Interviewer: How does a nanobody grip a surface that mixes greasy side chains, charges and exposed backbone? The target is a thioredoxin family protein from Actinomycetota.

Its sequence: MDQASDISKSVTLLYFDDCPNWAEAAGHLATLADEDPGLVVSHIQVNTSEEAVRVGFRGSPSFIVDVDGTGVDPFADADAPVGLSCRVYETPDGMAGSPTLEQLRAALALG

The starting nanobody: QGQLVESGGGLVQPGGSLRLSCADAGSSFSLLFMAWYRQAPGKERELVARIYVDGSINYADFVKGRFTISRDNAKSTLYLQMNSLKPEDTAMYYCARGDLWGMRITKYWGQGTRVTVSA

Folding the sequences together gives this model.
Amino acid sequence: MDQASDISKSVTLLYFDDCPNWAEAAGHLATLADEDPGLVVSHIQVNTSEEAVRVGFRGSPSFIVDVDGTGVDPFADADAPVGLSCRVYETPDGMAGSPTLEQLRAALALG
Amino acid sequence: QGQLVESGGGLVQPGGSLRLSCADAGSSFSLLFMAWYRQAPGKERELVARIYVDGSINYADFVKGRFTISRDNAKSTLYLQMNSLKPEDTAMYYCARGDLWGMRITKYWGQGTRVTVSA
């Protein structure tokens, strides 16, 4: 029997404050939340290298898409080092410090 | 892992109120969220409410403003204030916490506290 109540979706933005591109990512997520009232956006700052290691943080910004407590990083990149760093994303317009709005929209629809 | 202990369940008449508590003895280091779930006999466990460490909250649609989730960070205690209770709210209520490890969520459960709503 399939669970029908998977409409509550959340995304957590993990960020390191010194990497300014998290602000662009946050803006994209706010836009998506305005379009979809069922989307909950939360923010978690990663403050220390110890925190980064425990979480597996591979740079700012990072994302966990969470559907009913089952969460994954949709942009997983095993090549990126764990640490307090700025993350780089491949986008249709080249390398950037944040995914595009459309990349985030697609990642959230996978939930 | 930390231990979650629920309390506050009981028998209540329709329209009544209960406040559930969940003591969280676990470390706050990797905590991402805490939540209440419920499971009625013969039904699947379902989310009631979830609160993230940044204060963001998600409520299930059936809550319709009747329940309020909150967390007292100083006491490491999660609460669910339940008002305007209906017979349909009869269920075992479970506390849960989600920890973030390796960019994945690991969820831990309490043993549950029973809520019965009947005349």
């Amino acid at each position: 029997m399939d669970q029908a109540s998977d409409i509550s979706k959340s995304v957590t933005l993990l960020y390191f404050d010194d990497c300014p591109n998290w602000a662009e990512a946050a803006g994209h997520l706010a836009t998506l939340a305005d379009e979809d009232p069922g989307l909950v956006v939360s923010h978690i700052q990663v403050n220390t290298s110890e925190e980064a290691v425990r979480v597996g943080f591979r740079g700012s910004p990072s994302f966990i898409v969470d559907v009913d407590g089952t969460g994954v990083d949709p942009f997983a990149d095993a090549d990126a080092p764990v640490g307090l760093s700025c993350r780089v994303y491949e986008t249709p317009d080249g390398m950037a410090g944040s995914p595009t709005l459309e990349q985030l929209r697609a990642a959230l629809a996978l939930g | 892992q930390g231990q979650l202990v629920e309390s506050g369940g009981g028998l209540v008449q329709p329209g009544g109120s209960l406040r559930l508590s969940c003591a969280d003895a676990g470390s706050s280091f990797s905590l991402l969220f805490m939540a209440w779930y419920r499971q009625a006999p013969g039904k699947e466990r379902e989310l009631v409410a979830r609160i993230y460490v940044d204060g963001s909250i998600n409520y299930a649609d059936f809550v319709k403003g009747r329940f309020t989730i909150s967390r007292d960070n100083a006491k490491s205690t999660l609460y669910l204030q339940m008002n305007s209770l209906k017979p349909e709210d009869t269920a075992m209520y479970y506390c849960a916490r989600g920890d973030l490890w390796g960019m994945r969520i690991t969820k831990y459960w309490g043993q549950g506290t029973r809520v019965t709503v009947s005349a």

Designer: It has to cover nonpolar patches without stranding polar groups. Every structure and binding effect we discuss is computed, not measured. Numbering runs sequentially along each chain and follows no antibody scheme.

Interviewer: If L32Y and R50L go into the binder, is the complex more or less stable?

Designer: Less stable, by prediction. In CDR1, L32 rests on target T12 and I44, while framework R50 forms salt bridges with target D66 and D68. The mutant cannot be placed reliably, so added bulk and lost charge both remain suspects. We keep the starting design.

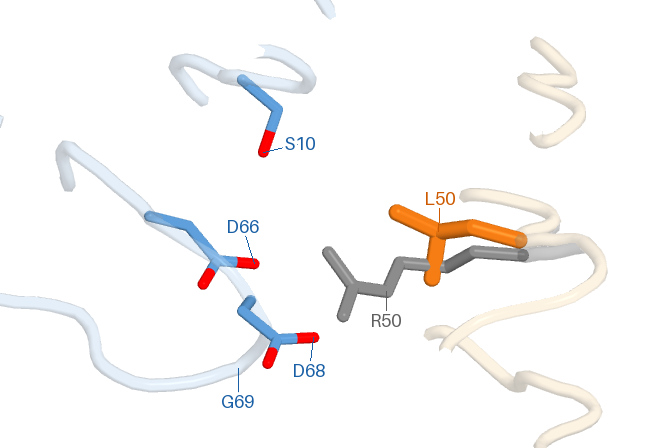
R50L overlaid on the earlier pose near target D66 and D68, with the old side chain gray, the new orange and target residues blue. In every panel, a dashed line is a polar contact in that particular model; only those that persist from model to model count as bonds in the text.

Interviewer: Is the target bound less tightly after Y52F and W101I?

Designer: No, more tightly in the model. In CDR2, F52 gives up a hydrogen bond to target S10 but adds packing against V40. In CDR3, I101 only grazes target R54, where tryptophan packs. A less polar ring may suit the valine, though either mutation could be responsible. Both carry forward.

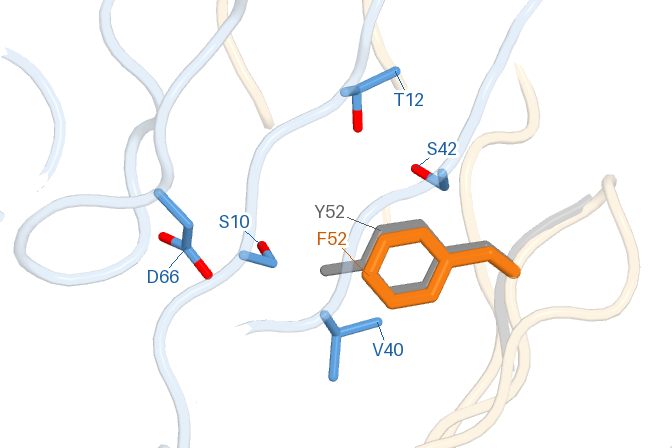
Y52F beside target S10, V40 and S42.

Interviewer: Is binding preserved, improved or reduced following R50L and I105Y?

Designer: Predicted binding is reduced. Y105 adds hydrogen bonds to target D66 and G71, but L50 loses the salt bridge to D66, and binder S56 and G102 each lose a bond to target backbone. The losses may outweigh the gains, and neither mutation stays.

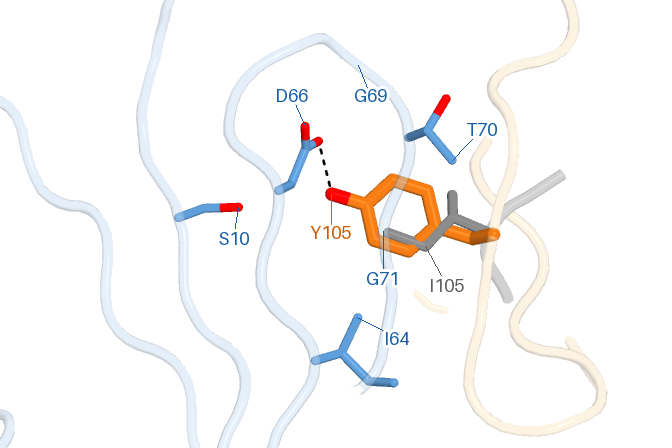
I105Y among target I64, D66 and G71.

Interviewer: Do G102H and M103E make the complex more or less stable?

Designer: Far less stable, as modelled, so both are dropped. Binder G102 bonds backbone to backbone with target R54 and V55, and M103 lies against target V55, G56, I64 and D73. No dependable pose emerges for the mutant. Histidine might crowd the backbone pairing, and glutamate might resist burial near an aspartate.

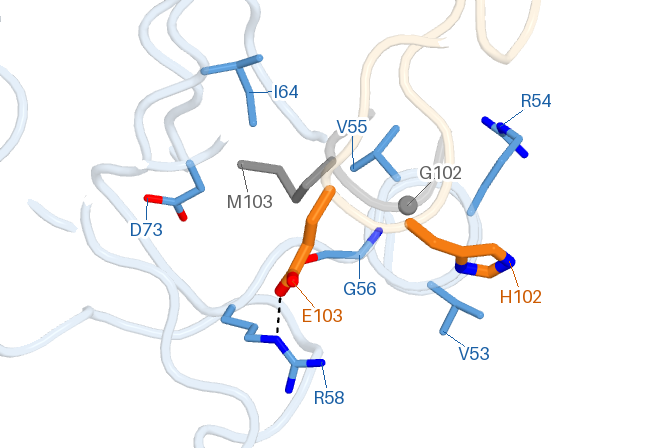
G102H and M103E with target R54, V55, I64 and D73.

Interviewer: Does the grip loosen with F33Y and K107Y?

Designer: No, it is predicted to be about equally tight. Y33 gains a hydrogen bond to target D66, and Y107 bonds to the backbone of target G69, which lysine only brushes. Such bonds may merely replace those to water. The best design so far stands.

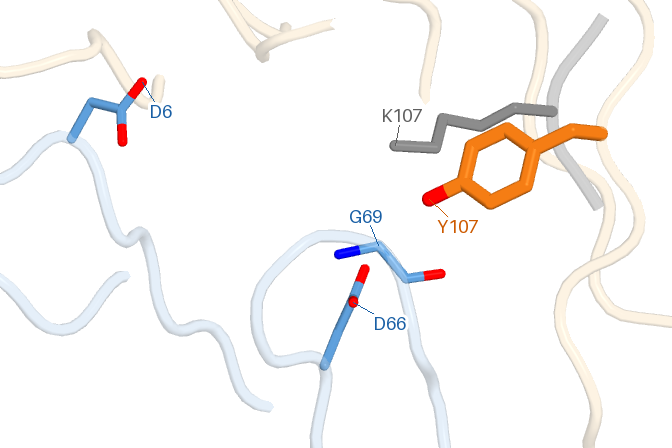
K107Y near target D66 and G69.

Interviewer: What happens to binding following F29Y and D54Q?

Designer: It is preserved in the prediction. Either ring at binder position 29 meets target R54. Q54 trades contacts with target S42 and H43 for packing on I44 and a bond to the Q45 backbone, which may offset contacts lost elsewhere in CDR2. Neither is kept.

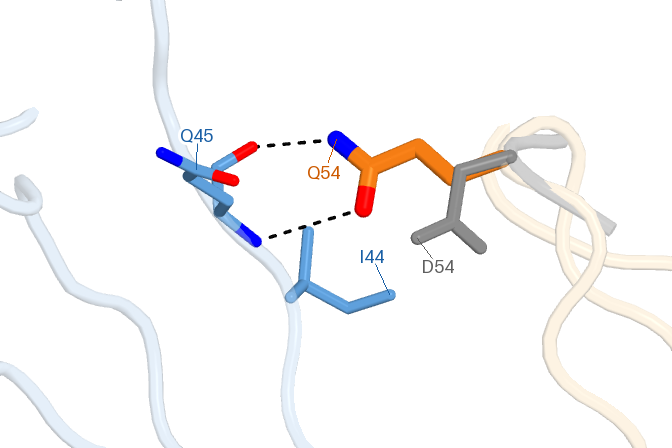
D54Q near target I44 and Q45, with the old binder laid onto the new pose.

Interviewer: Is the complex more or less stable with N58L and R104S?

Designer: About equally stable, as computed. L58 replaces a hydrogen bond to target S8 with packing and still meets V40. Binder position 104 only skims the target either way. Little changes, and we keep neither.

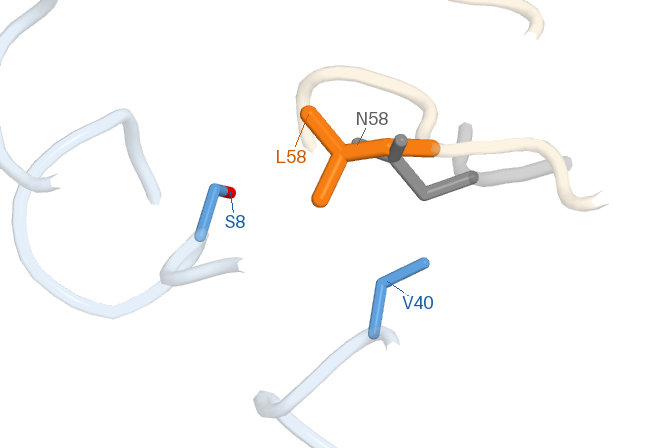
N58L beside target S8 and V40.

Interviewer: Is the target held less tightly after F33Y and S56T?

Designer: No, the prediction is tighter binding, and both carry forward. Y33 comes just within reach of target D66 and G69, while T56 exchanges a bond to the target's V41 backbone for glancing contacts. These contacts do not explain the gain.

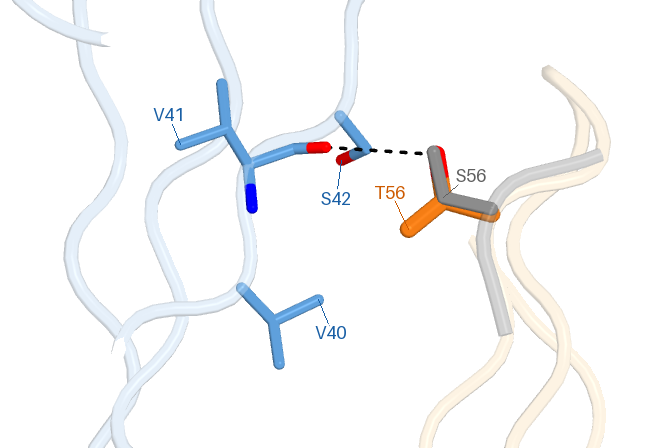
S56T alongside target V40, V41 and S42.

Interviewer: Do D54Y and G102I preserve, improve or reduce binding?

Designer: They greatly reduce predicted binding and are discarded. Binder D54 bonds to the backbone of target H43, and G102 to that of target R54 and V55. Bulk could obstruct either close approach, but the mutant's placement is too uncertain to tell.

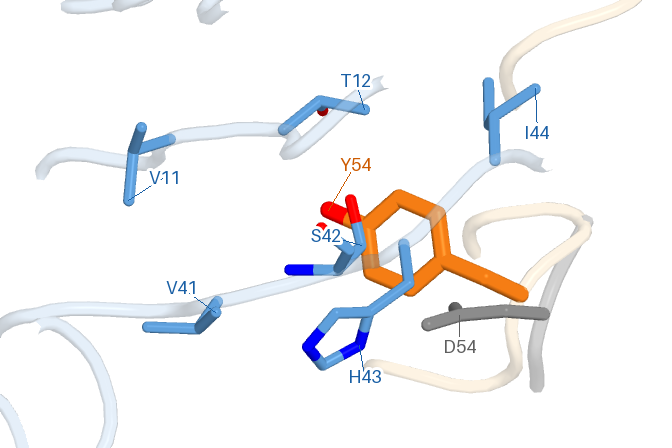
D54Y overlaid on the earlier pose near target S42, H43 and I44.

Interviewer: Which way does stability go with N58V and K107Q?

Designer: It stays about level in the model. V58 covers target V40 as asparagine does, and Q107, like lysine, hardly reaches target G69. Binder L100 loses a hydrogen bond to target R54 without evident net cost. Neither mutation is adopted.

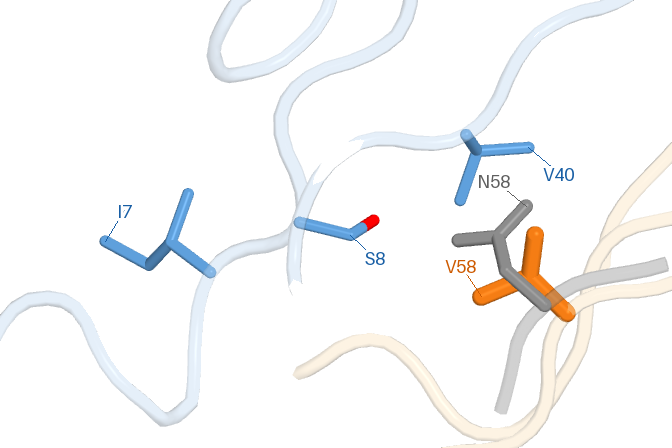
N58V near target I7, S8 and V40.

Interviewer: Do R50Q and V53M weaken the hold?

Designer: No, they are predicted to strengthen it, making this the best design so far. Q50 gives up the salt bridge to target D66, and M53 touches target I44 more lightly than valine. Binder D61 no longer sits near target D6, which may ease repulsion, but the cause is unclear. The salt bridge is apparently dispensable here.

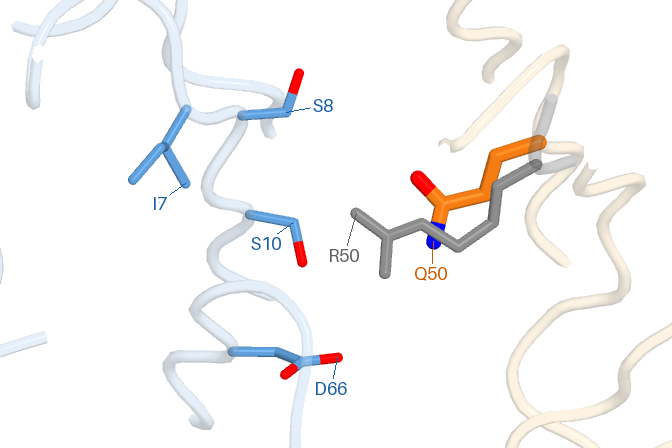
R50Q near target S10 and D66.

Interviewer: How does binding fare following D54H and G102Y?

Designer: Modelled binding is sharply reduced, and both are rejected. H54 bonds to the backbone of target V41 instead of H43. Y102 keeps the backbone bond to target R54 but loses that to V55. The rings plausibly disturb the seating of both loops.

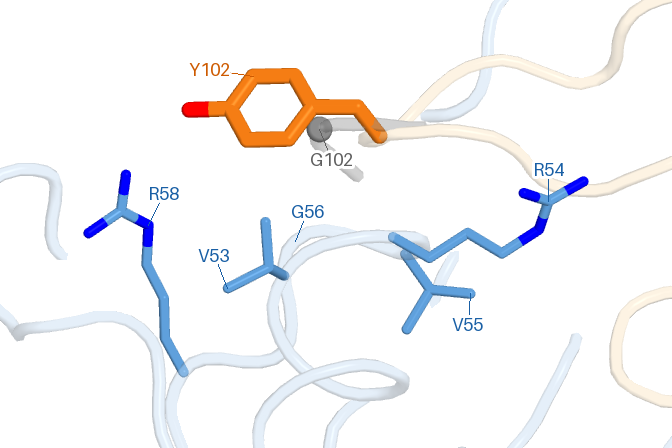
G102Y against target R54, V55 and G56.

Interviewer: With M53W and D54E, is the complex more or less stable?

Designer: Far less stable, by prediction. W53 still only grazes target I44, and E54 loses the packing on target S42 and the bond to H43. Keeping the charge does not keep the geometry, though tryptophan may share the blame. Neither stays.

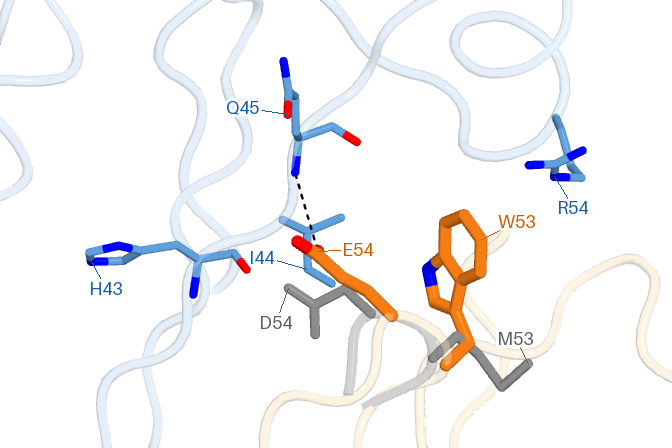
M53W and D54E near target H43, I44 and Q45, with the old binder laid onto the new pose.

Interviewer: Is the target bound less tightly after T56P and M103G?

Designer: No, about equally tightly in the model. Binder position 56 remains peripheral. G103 sheds methionine's packing but retains the backbone bond to target V55, while binder F29 moves onto target I44, V46 and E51, perhaps compensating. The best design so far is unchanged.

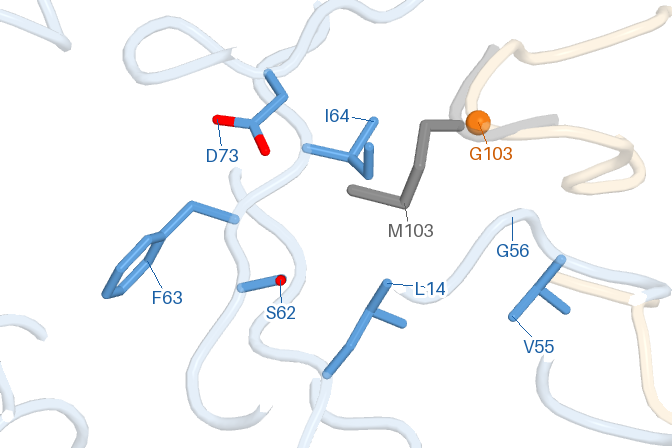
M103G with target V55, G56, I64 and D73.

Interviewer: Is binding preserved, improved or reduced with D54S and R104N?

Designer: Greatly reduced, as computed, so both are dropped. S54 loses the contacts with target S42 and H43, the pose shifts, and binder F52 and N58 lose packing. Since position 104 is marginal before and after, I suspect serine is too short to hold CDR2 in place.

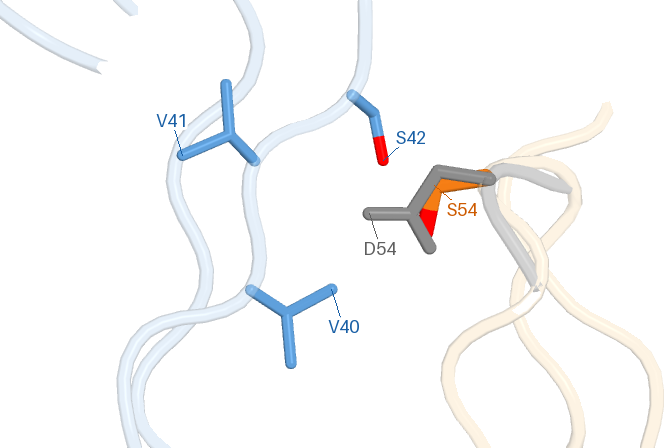
D54S near target V40, V41 and S42, with the old binder laid onto the new pose.

Interviewer: What do S30E and M103L do to stability?

Designer: The complex is expected to be far less stable. E30 gains a salt bridge to target R54, but binder F29 loses its bond to that arginine, and L103 keeps packing only on target G56. Glycine at 103 is tolerated alongside T56P, so lost packing alone is an incomplete explanation. We keep neither.

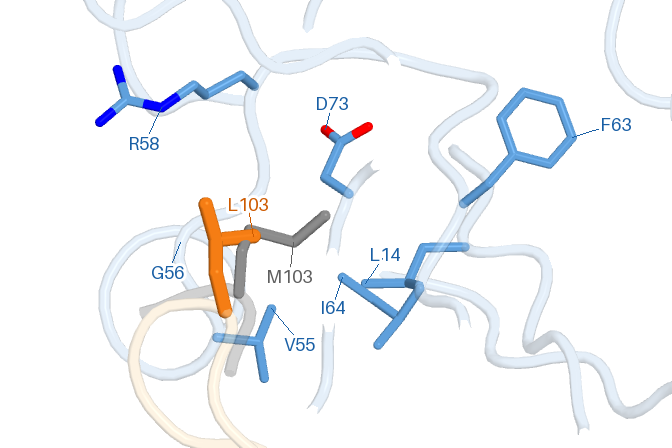
M103L among target V55, G56, I64 and D73.

Interviewer: Is the hold looser after L32G and L100I?

Designer: No, it is predicted to be tighter, and both are kept. G32 surrenders packing on target T12 and I44, but neighbouring binder L31 settles onto target I44, E51 and V55. I100 retains target V55 and I64 while losing L14. Glycine may let CDR1 rearrange, although its effect is not isolated.

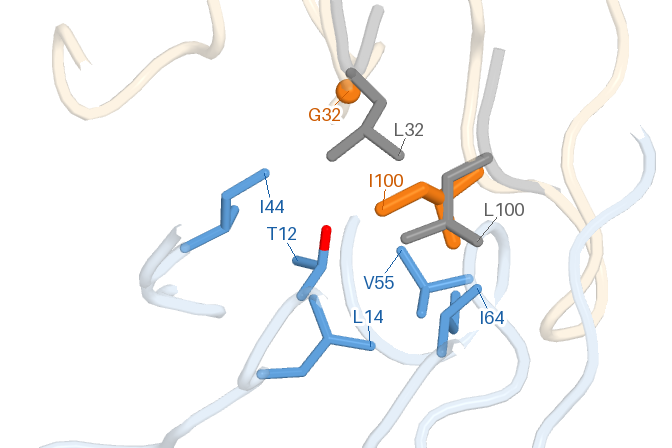
L32G and L100I with target T12, L14, I44, V55 and I64.

Interviewer: Which design comes out best overall?

Designer: The one carrying L32G, F33Y, R50Q, Y52F, V53M, S56T, L100I and W101I. Its predicted binding is far better than the start's, and its interface is confidently modelled.

Its sequence: QGQLVESGGGLVQPGGSLRLSCADAGSSFSLGYMAWYRQAPGKERELVAQIFMDGTINYADFVKGRFTISRDNAKSTLYLQMNSLKPEDTAMYYCARGDIIGMRITKYWGQGTRVTVSA

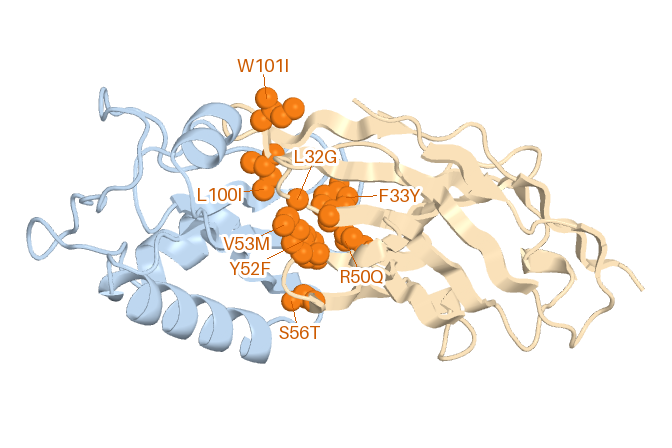
The final complex, with the target pale blue, the binder pale orange and side chains that differ from the start as orange spheres.

Interviewer: What does this target want from a binder?

Designer: The predictions favor nonpolar packing around hydrogen bonds to target backbone. Binder L31 covers target I44, V46 and V55, while I100, M103 and I105 gather around target I64. In CDR2, F52 and M53 rest on target S42 and I44. Binder D54 bonds to the backbone of target H43, and G102 and M103 pair with backbone across target R54 and V55. Binder D99 adds a salt bridge to R54, whereas position 50 needs no positive charge.

They favor aspartate at binder position 54, where only the glutamine mutant holds level, and glycine at 102, where every mutant with a bulky replacement fares far worse. Methionine is the safer choice at 103, although glycine is tolerated, and positions 58 and 107 look permissive. Because the mutations come in pairs, these preferences are inferences. They argue against crowding the backbone contacts, or assuming that an extra polar bond will improve predicted binding.